# Reading a toxin's surface, one mutation at a time

The surface this nanobody covers is a mixed one, built mostly from helices and strands, with greasy patches set among acidic and basic side chains. It belongs to a type II toxin-antitoxin system RelE family toxin from Burkholderiales. Toxins of this family typically cut messenger RNA until a partner antitoxin restrains them.

Target toxin: MELQFDITRRFEKDMDRLSKDDQRRIAVSIDKYAAGFDVDRGDSTHHIYQPHMPPLPEGFDSSLYVLRATQQIRVILTIENDPLFDRKLVTLIRVVKHDLLDRAFNSIVESLYQQLRSGGQGNG

Starting nanobody: EVQLVESGGGVVQPGGSLRLSCVASRIDYGIFFMAWYRQTPGNQRDWLATITLGGRTSYADSVKGRFTVSRDNAKNTVYLQMNSLRPEDTALYYCRDLFSGYWGQGTLVTVSS

Here is the predicted structure of the unmutated complex.
């Protein structure tokens, strides 16, 4: 299974606001805990877990995870298997302090629901 | 701020080989996660390969077995070794620093019969 990474503009901006030492710690943590994470066996660990979230519309599964990059810093990311291309896609979405995690995570979840409703084109 | 410069592109016969380089200017903590992409006119950039900070590598099916990504952390450089080149490998090749989102300017590879 091949590993592809992507990032969002918000992740770029979040990283730019951090010290260089924190950026390095986050990079080490992603390599150590997220890059090798097996979503098919995907039990939560101390370092990487799936937060509870409301059920998604039928046909969609949550791929959102939180990485405890440092004691104070959390990374919100998706980890998806793409069996068509035999790859794992890791998309890095946000970097936030621990006390802002719930707000940031809930904002991402709300944006996902809005996108799914728009893409679904109503009730028809 | 990371600056990326690709080099090593050129004209090569089918079945030939080329080695691309991507040099990152700055930084004492080095390059983190790097990837190679390519783009043909009118198309989106296609992912080819990733190399992580720890040296883990991954490849798109279209290049697996023919292309090898590697890194030299002392030189802040990532390489793409391309073997068994085909005309469909003709493209502009980019490296990307995945944590900053910056792209290089690209280096052109032409595989002509």
């Amino acid at each position: 299974m091949e590993l592809q990474f992507d990032i969002t503009r918000r992740f770029e901006k979040d990283m730019d606001r951090l010290s260089k030492d924190d950026q390095r710690r986050i990079a080490v943590s992603i390599d150590k805990y997220a890059a090798g994470f097996d979503v098919d066996r995907g039990d939560s660990t101390h370092h990487i877990y799936q937060p509870h979230m409301p059920p998604l519309p039928e046909g969609f599964d949550s791929s959102l995870y939180v990485l405890r990059a440092t004691q104070q810093i959390r990374v919100i990311l998706t980890i998806e298997n793409d069996p068509l291309f035999d790859r794992k896609l890791v998309t890095l979405i946000r970097v936030v302090k621990h006390d802002l995690l719930d707000r940031a995570f809930n904002s991402i979840v709300e944006s996902l629901y809005q996108q799914l409703r728009s893409g679904g084109q109503g009730n028809g | 701020e990371v600056q990326l410069v690709e080099s090593g592109g050129g004209v090569v016969q089918p079945g030939g080989s080329l080695r691309l380089s991507c040099v990152a200017s700055r930084i004492d903590y080095g390059i983190f996660f790097m990837a190679w992409y390519r783009q043909t006119p009118g198309n989106q950039r296609d992912w080819l390969a990733t190399i992580t900070l720890g040296g883990r590598t991954s490849y798109a099916d279209s290049v697996k077995g023919r292309f090898t990504v590697s890194r030299d952390n002392a030189k802040n450089t990532v390489y793409l070794q391309m073997n068994s080149l085909r005309p469909e490998d003709t493209a502009l090749y980019y490296c990307r620093d995945l944590f900053s989102g910056y792209w290089g300017q690209g280096t052109l590879v032409t595989v002509s019969s």

On the target, Phe5, Ile7, Phe11, Met15, Ala27, Ile30 and Leu92 supply greasy surface, Glu2, Asp6, Glu12 and Asp31 bring negative charge, and Arg9, Lys20 and Arg24 bring positive charge. The binder reaches out with three variable loops, CDR1, CDR2 and CDR3. Numbers simply count along each chain, not by an antibody scheme.

Everything here is computed: each effect is read from a modelled interface, and no experiment has confirmed any of it. The starting design, our first template, has no reliably predicted placement on the toxin, so its contacts cannot be listed.

## 1. Thr52Lys

What happens when CDR2 trades a short, polar threonine for a long, positively charged lysine? Thr52 has no dependable contacts to compare in this template. The mutation is expected to hurt binding, so the template stays. Lys52 has no trustworthy placement either, and the contacts leave the result unexplained.

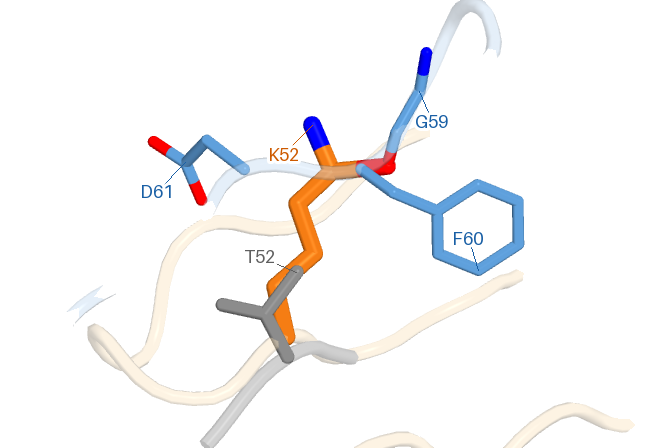
Close-up of Thr52Lys near target residues Gly59, Phe60 and Asp61, with the old side chain gray, the new one orange, the target blue, and the old binder laid onto the new pose. In every panel, a dashed line is a polar contact in that particular model; the discussion ignores those that don't recur across predictions.

## 2. Ser58Ala

Does the binder need the hydroxyl group of Ser58, also in CDR2? Alanine removes it and leaves a small, nonpolar stub. The old residue's contacts are again undefined. Removing the hydroxyl is expected to hurt, and the template is kept. With the candidate's pose just as uncertain, no contact can be blamed.

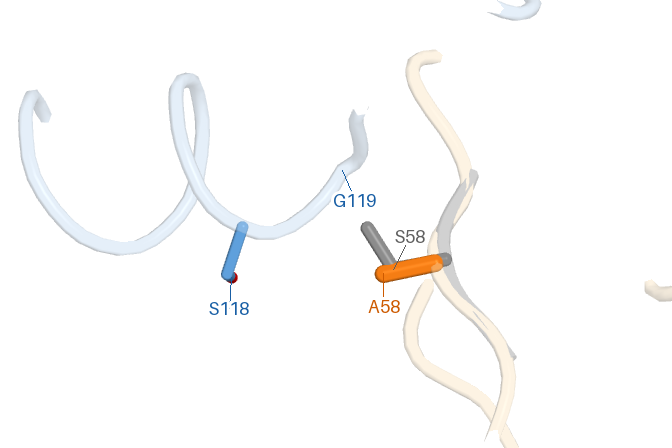
Close-up of Ser58Ala near target residues Ser118 and Gly119, with the old binder laid onto the new pose.

## 3. Leu98Glu

Could CDR3 carry a negative charge where it now has a greasy leucine? Leu98 has no firmly predicted partner on the target. Predicted binding suffers from the swap, and the template does not change. Glu98 gains no reliable placement, so the loss cannot be traced to a particular contact.

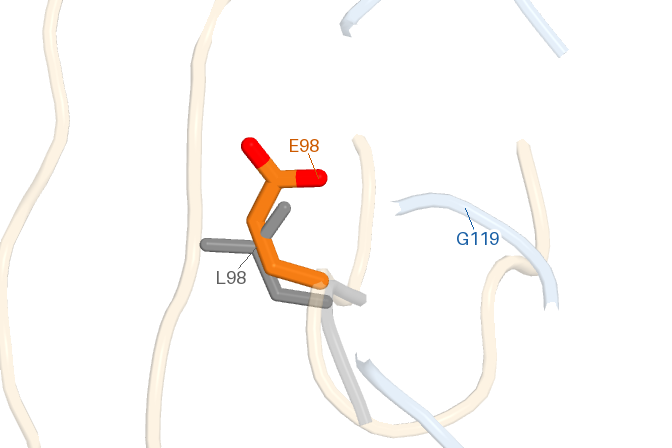
Close-up of Leu98Glu near target residue Gly119, with the old binder laid onto the new pose.

## 4. Leu98Met and Phe99Leu

What if CDR3 stays greasy but changes shape? This candidate pairs Leu98Met, which brings a more flexible side chain, with Phe99Leu, which gives up an aromatic ring. Neither old residue has defined contacts. Together the mutations are expected to hurt, and the template stands. The pose remains unclear, and the pair cannot tell us which mutation matters more.

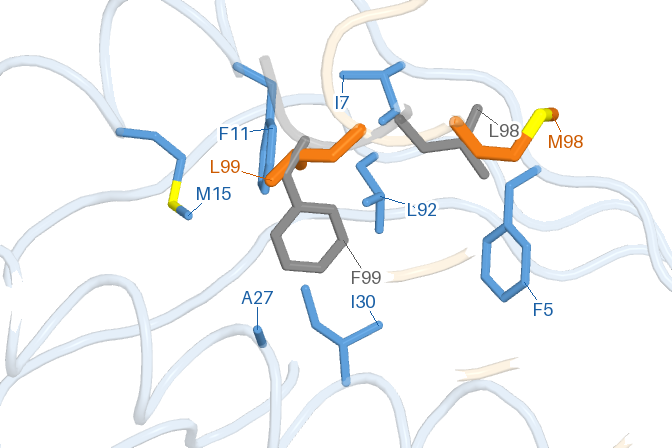
Close-up of Leu98Met and Phe99Leu near target residues Phe5, Ile7, Phe11, Met15, Ala27, Ile30 and Leu92.

## 5. Arg56Lys

Is any positive charge good enough at position 56 of CDR2? Lysine keeps the charge of Arg56 but loses its broad, flat end group. What the arginine touches is still unknown. The model expects this candidate to bind less well, so the template keeps Arg56. Lys56 has no dependable contacts, which leaves the cause open.

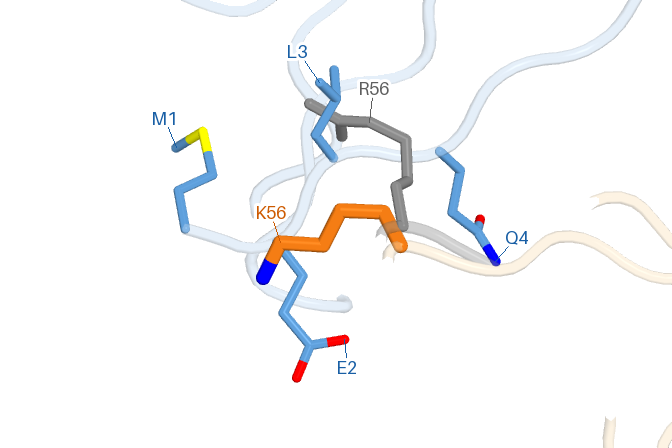
Close-up of Arg56Lys near target residues Met1, Glu2, Leu3 and Gln4, with the old binder laid onto the new pose.

## 6. Ser100His

Can a larger polar side chain do more than the small serine at position 100, in CDR3? Ser100 has no established contact. Histidine is expected to help, and it becomes part of the template. The complex now has a usable pose, in which His100 hydrogen-bonds to the target's Gln23. Its longer reach probably makes that contact easier.

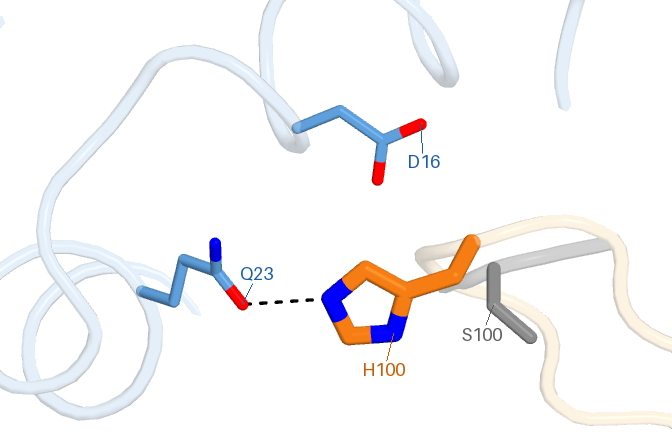
Close-up of Ser100His near target residues Asp16 and Gln23.

## 7. Phe99Asn

With His100 in place, can the neighbouring Phe99 become a small polar asparagine? The phenylalanine lies against the target's Phe11, Met15, Ala27, Ile30 and Leu92, a largely greasy pocket. The mutation is expected to hurt badly, and the template is unchanged. The clear pose disappears, perhaps because asparagine cannot replace the ring's greasy surface.

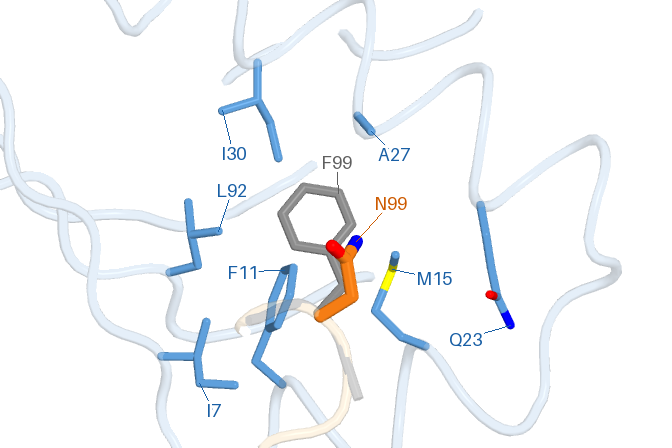
Close-up of Phe99Asn near target residues Ile7, Phe11, Met15, Gln23, Ala27, Ile30 and Leu92.

## 8. Phe33Trp and Gly101Ser

Is there room for more bulk in two loops at once? Phe33Trp enlarges a CDR1 ring that sits against the target's Phe5, Ala27, Ile30 and Asp31. Gly101Ser adds a small polar side chain in CDR3, where glycine only grazes Ile7 and Glu12. The pair is expected to hurt a great deal, so neither is kept. No reliable pose survives. Extra size may be the problem, but the two effects cannot be separated.

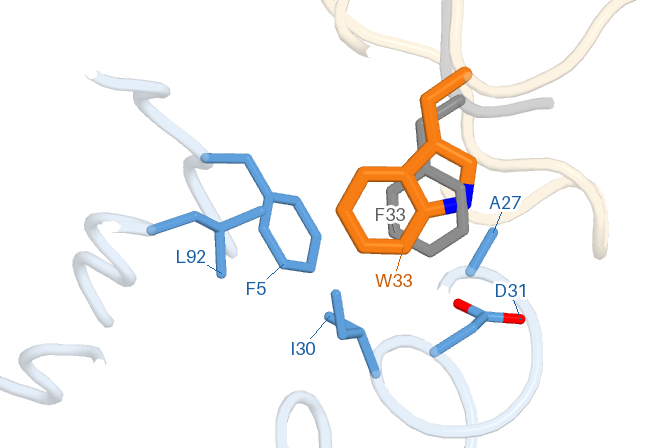
Close-up of Phe33Trp near target residues Phe5, Ala27, Ile30, Asp31 and Leu92.

## 9. His100Asn

Would another hydrogen-bonding side chain serve as well as His100? Asparagine is polar too, but smaller and without a ring. The histidine it replaces bonds to the target's Gln23. Predicted binding drops sharply, and His100 stays in the template. Asn100 has no dependable contacts, which hints that polarity alone is not enough here.

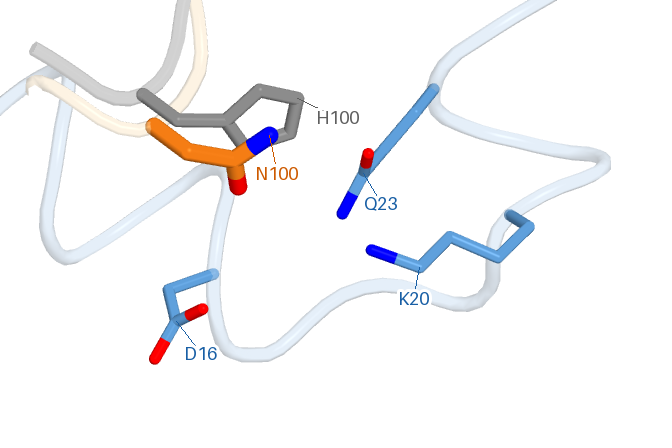
Close-up of His100Asn near target residues Asp16, Lys20 and Gln23.

## 10. Tyr29Phe and Arg56Phe

Can two phenylalanines stand in for more polar residues? In CDR1, Tyr29 lies against the target's Lys20 and its backbone hydrogen-bonds to Arg24. In CDR2, Arg56 forms a salt bridge with Asp31 and rests on Ala35. Changing both is expected to hurt, and the template keeps the originals. Phe29 still covers Lys20 but loses the backbone bond, while Phe56 swaps the salt bridge for contact with Leu3. The lost charge pairing is a plausible cause, though the mutations were not tested apart.

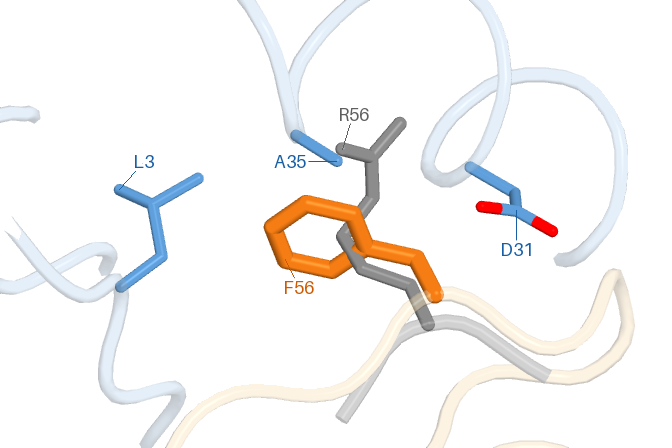
Close-up of Arg56Phe near target residues Leu3, Asp31 and Ala35.

## 11. Phe33Tyr

What does a single added hydroxyl do at position 33? The template's Phe33 lies against the target's Phe5, Ala27, Ile30 and Asp31. Tyrosine is expected to hurt severely, so Phe33 remains. The well-defined pose is lost again. The added group makes the ring larger and more polar, and either change could disturb a mostly greasy contact.

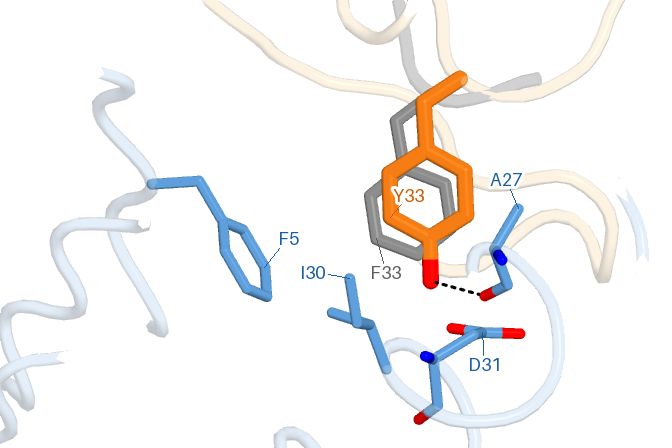
Close-up of Phe33Tyr near target residues Phe5, Ala27, Ile30 and Asp31.

## 12. Leu98Ile and Gly101Tyr

Can CDR3 be reshaped at two places together? Leu98Ile keeps a greasy side chain of the same size but branches it differently; the leucine only skims the target's Phe5 and Ile7. Gly101Tyr puts a large aromatic side chain where glycine lightly meets Ile7 and Glu12. The pair is expected to help greatly, and both mutations join the template.

Ile98 now sits firmly on Phe5. Tyr101 covers Ile7 and Arg9, and its backbone hydrogen-bonds to Glu12. Elsewhere, Thr50 settles on Phe5 and the Arg56 side chain bonds to the backbone of Asp31, while His100 loses its bond to Gln23. The added greasy and aromatic surface probably contributes, but the gain belongs to the pair.

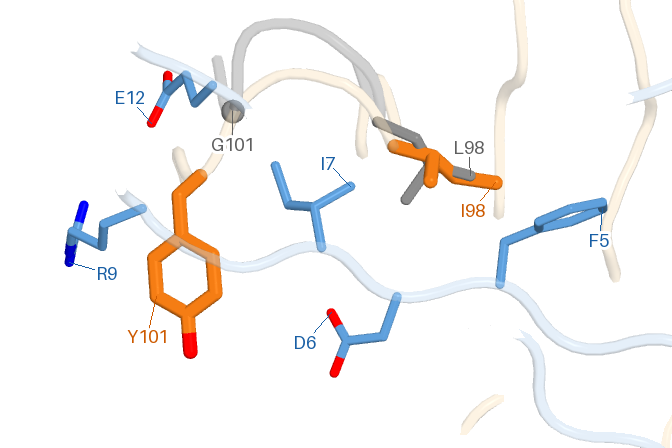
Close-up of Leu98Ile and Gly101Tyr near target residues Phe5, Asp6, Ile7, Arg9 and Glu12.

## 13. Phe32Asp

Would a negative charge suit position 32 in CDR1, close to the target's Arg24? Phe32 covers Gln23, Arg24 and Ala27. Aspartate is expected to hurt, and the template keeps its ring. Asp32 merely brushes Ala27. Being near a positive charge apparently does not make up for the lost aromatic surface.

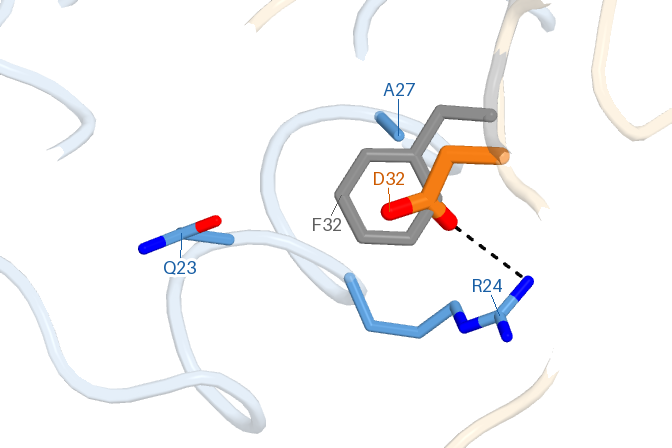
Close-up of Phe32Asp near target residues Gln23, Arg24 and Ala27.

## 14. Gly54Thr

Can a side chain add to what Gly54 does in CDR2 with its backbone alone, a hydrogen bond to the target's Asp31? The addition is expected to make little difference, so glycine stays. Thr54 keeps the backbone bond, adds one from its side chain and presses against Asp31. Leu53 gains contact with Val28, but Trp47 comes away from Leu3, and these shifts may roughly cancel.

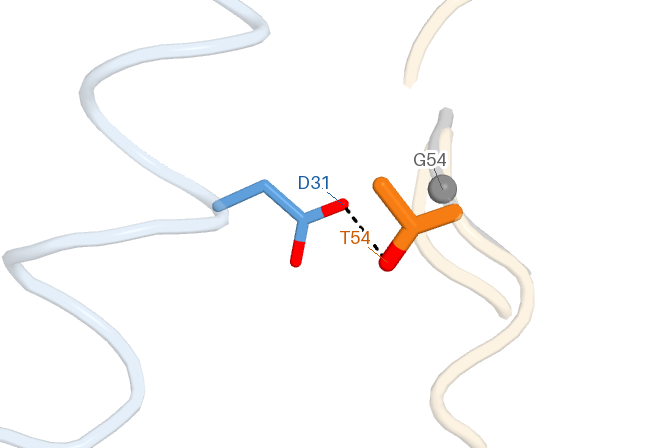
Close-up of Gly54Thr near target residue Asp31.

## 15. Arg96His

Can histidine take over from Arg96, whose positive charge forms a salt bridge with the target's Asp6 at the start of CDR3? This candidate is expected to hurt, and the template retains arginine. His96 finds no lasting partner on the target, and the Tyr101 backbone loses its bond to Glu12. Histidine is shorter and often uncharged, which likely weakens its pull on Asp6.

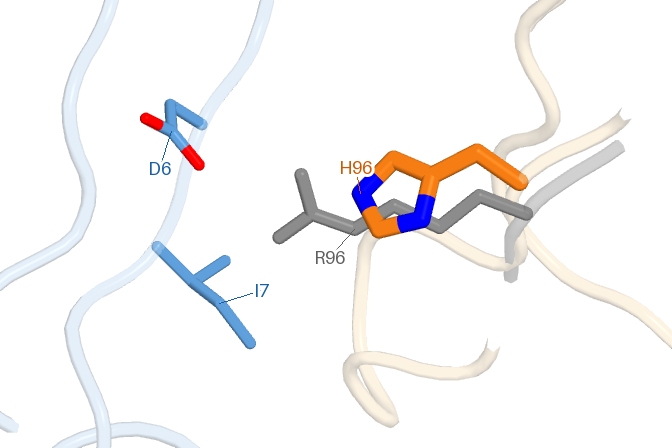
Close-up of Arg96His near target residues Asp6 and Ile7.

## 16. Phe99Asn, in the newer template

Does Phe99Asn behave the same now that Ile98 and Tyr101 are present? Phe99 lies against the target's Phe11, Met15, Ala27 and Leu92. This time the mutation is expected to be nearly neutral, and the template keeps Phe99.

Asn99 makes only light contact with Ile7, Glu12, Met15 and Gln23. Meanwhile the binder's Ala35 meets Phe5, and the side chains of Tyr37 and Thr50 bond to the backbones of Phe5 and Leu3. Tyr29 leaves Lys20, and Arg56 loses its bond to the Asp31 backbone. The new contacts may offset the lost ring.

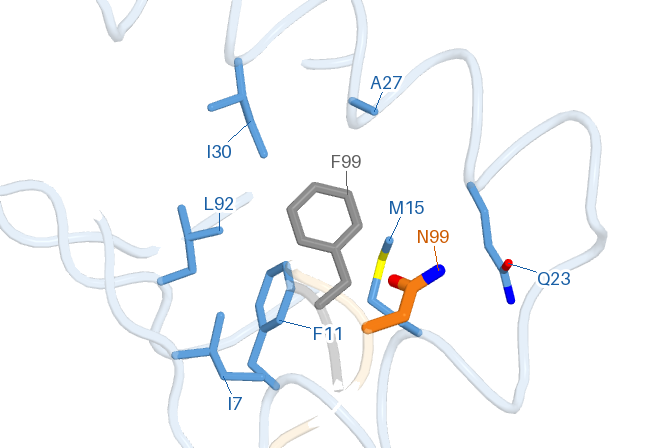
Close-up of Phe99Asn in the newer template, near target residues Ile7, Phe11, Met15, Gln23, Ala27, Ile30 and Leu92.

## 17. Phe32Tyr

If position 32 keeps its ring, does a hydroxyl matter? Phe32 covers the target's Gln23, Arg24 and Ala27. Tyrosine is expected to leave binding about where it was, so the template does not move. Tyr32 covers the same three residues. Tyr101 gains contact with Thr8 as Tyr29 loses Lys20. The shared aromatic ring probably explains the similarity.

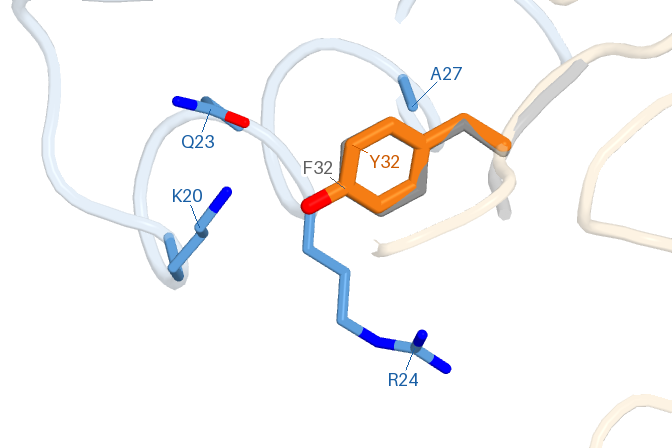
Close-up of Phe32Tyr near target residues Lys20, Gln23, Arg24 and Ala27.

## 18. Leu53Ile

Can rearranging the same number of carbons improve CDR2? Leu53 lightly touches the target's Arg24, Ala27, Val28 and Asp31. Isoleucine is expected to help, and it enters the template. Ile53 rests firmly against the same four residues. Its differently branched shape seems to fit this patch better.

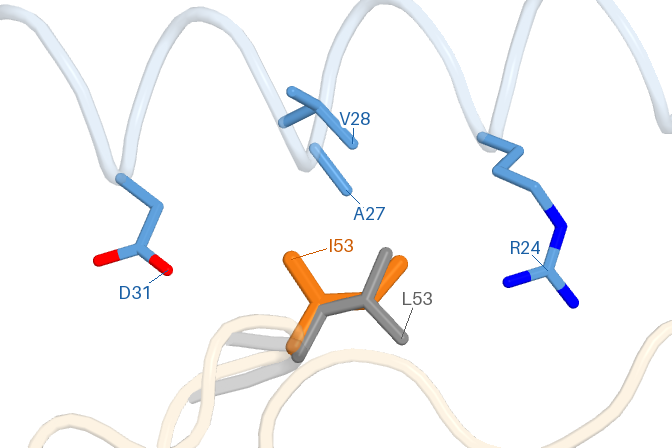
Close-up of Leu53Ile near target residues Arg24, Ala27, Val28 and Asp31.

## The design that emerges

The overall best candidate carries Leu53Ile, Leu98Ile, Ser100His and Gly101Tyr. It is predicted to be far better than the starting design, with a confidently modelled interface.

Final nanobody: EVQLVESGGGVVQPGGSLRLSCVASRIDYGIFFMAWYRQTPGNQRDWLATITIGGRTSYADSVKGRFTVSRDNAKNTVYLQMNSLRPEDTALYYCRDIFHYYWGQGTLVTVSS

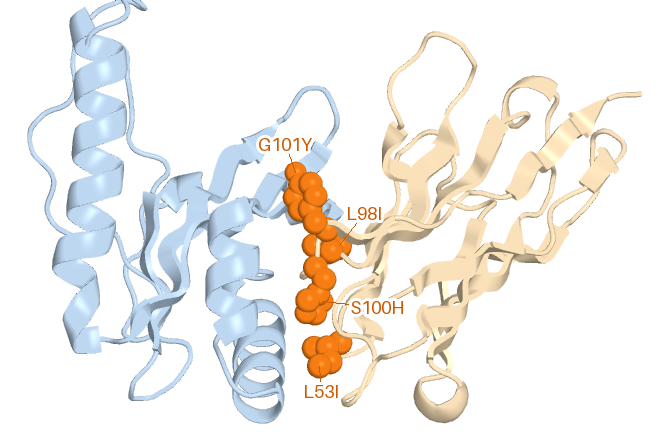
The whole final complex, with the target pale blue, the binder pale orange, and the side chains that differ from the start shown as orange spheres.

## What this target wants from a binder

The predictions favor aromatic residues in CDR1. Phe33 sits against Phe5, Ala27, Ile30 and Asp31 of the target, and it is the position to leave alone: tyrosine is costly by itself, and tryptophan fails alongside another mutation. Position 32 needs a ring over Gln23, Arg24 and Ala27; phenylalanine and tyrosine serve about equally, while aspartate does not.

In CDR2, isoleucine is favored at position 53, against the patch around Ala27 and Val28. Arg56 pairs with the target's Asp31, and both replacements look worse, although lysine was tried before the pose was clear and phenylalanine came with a second mutation. Thr52 and Ser58 also hydrogen-bond to the target in the final model, at Asp31 and the Leu3 backbone. Their replacements, lysine and alanine, are also best avoided, with the same caution about an unclear pose.

In CDR3, a positive arginine at position 96 suits Asp6, and histidine is a poor substitute. Ile98 on Phe5 and Tyr101 on Ile7 and Arg9 are favored as a pair, with their separate shares unknown. Phe99 fills a greasy pocket, but its importance depends on its neighbours: asparagine is very harmful in one template and nearly neutral in a later one. His100 is preferred to serine or asparagine in the earlier templates, yet its bond to Gln23 is gone from the final model, so its value there is less certain.

Overall, the predictions favor greasy and aromatic side chains over the target's greasy patches and arginines facing Asp6 and Asp31. They advise against putting small polar or negatively charged residues where a ring is doing the covering, unless the surrounding contacts are checked again.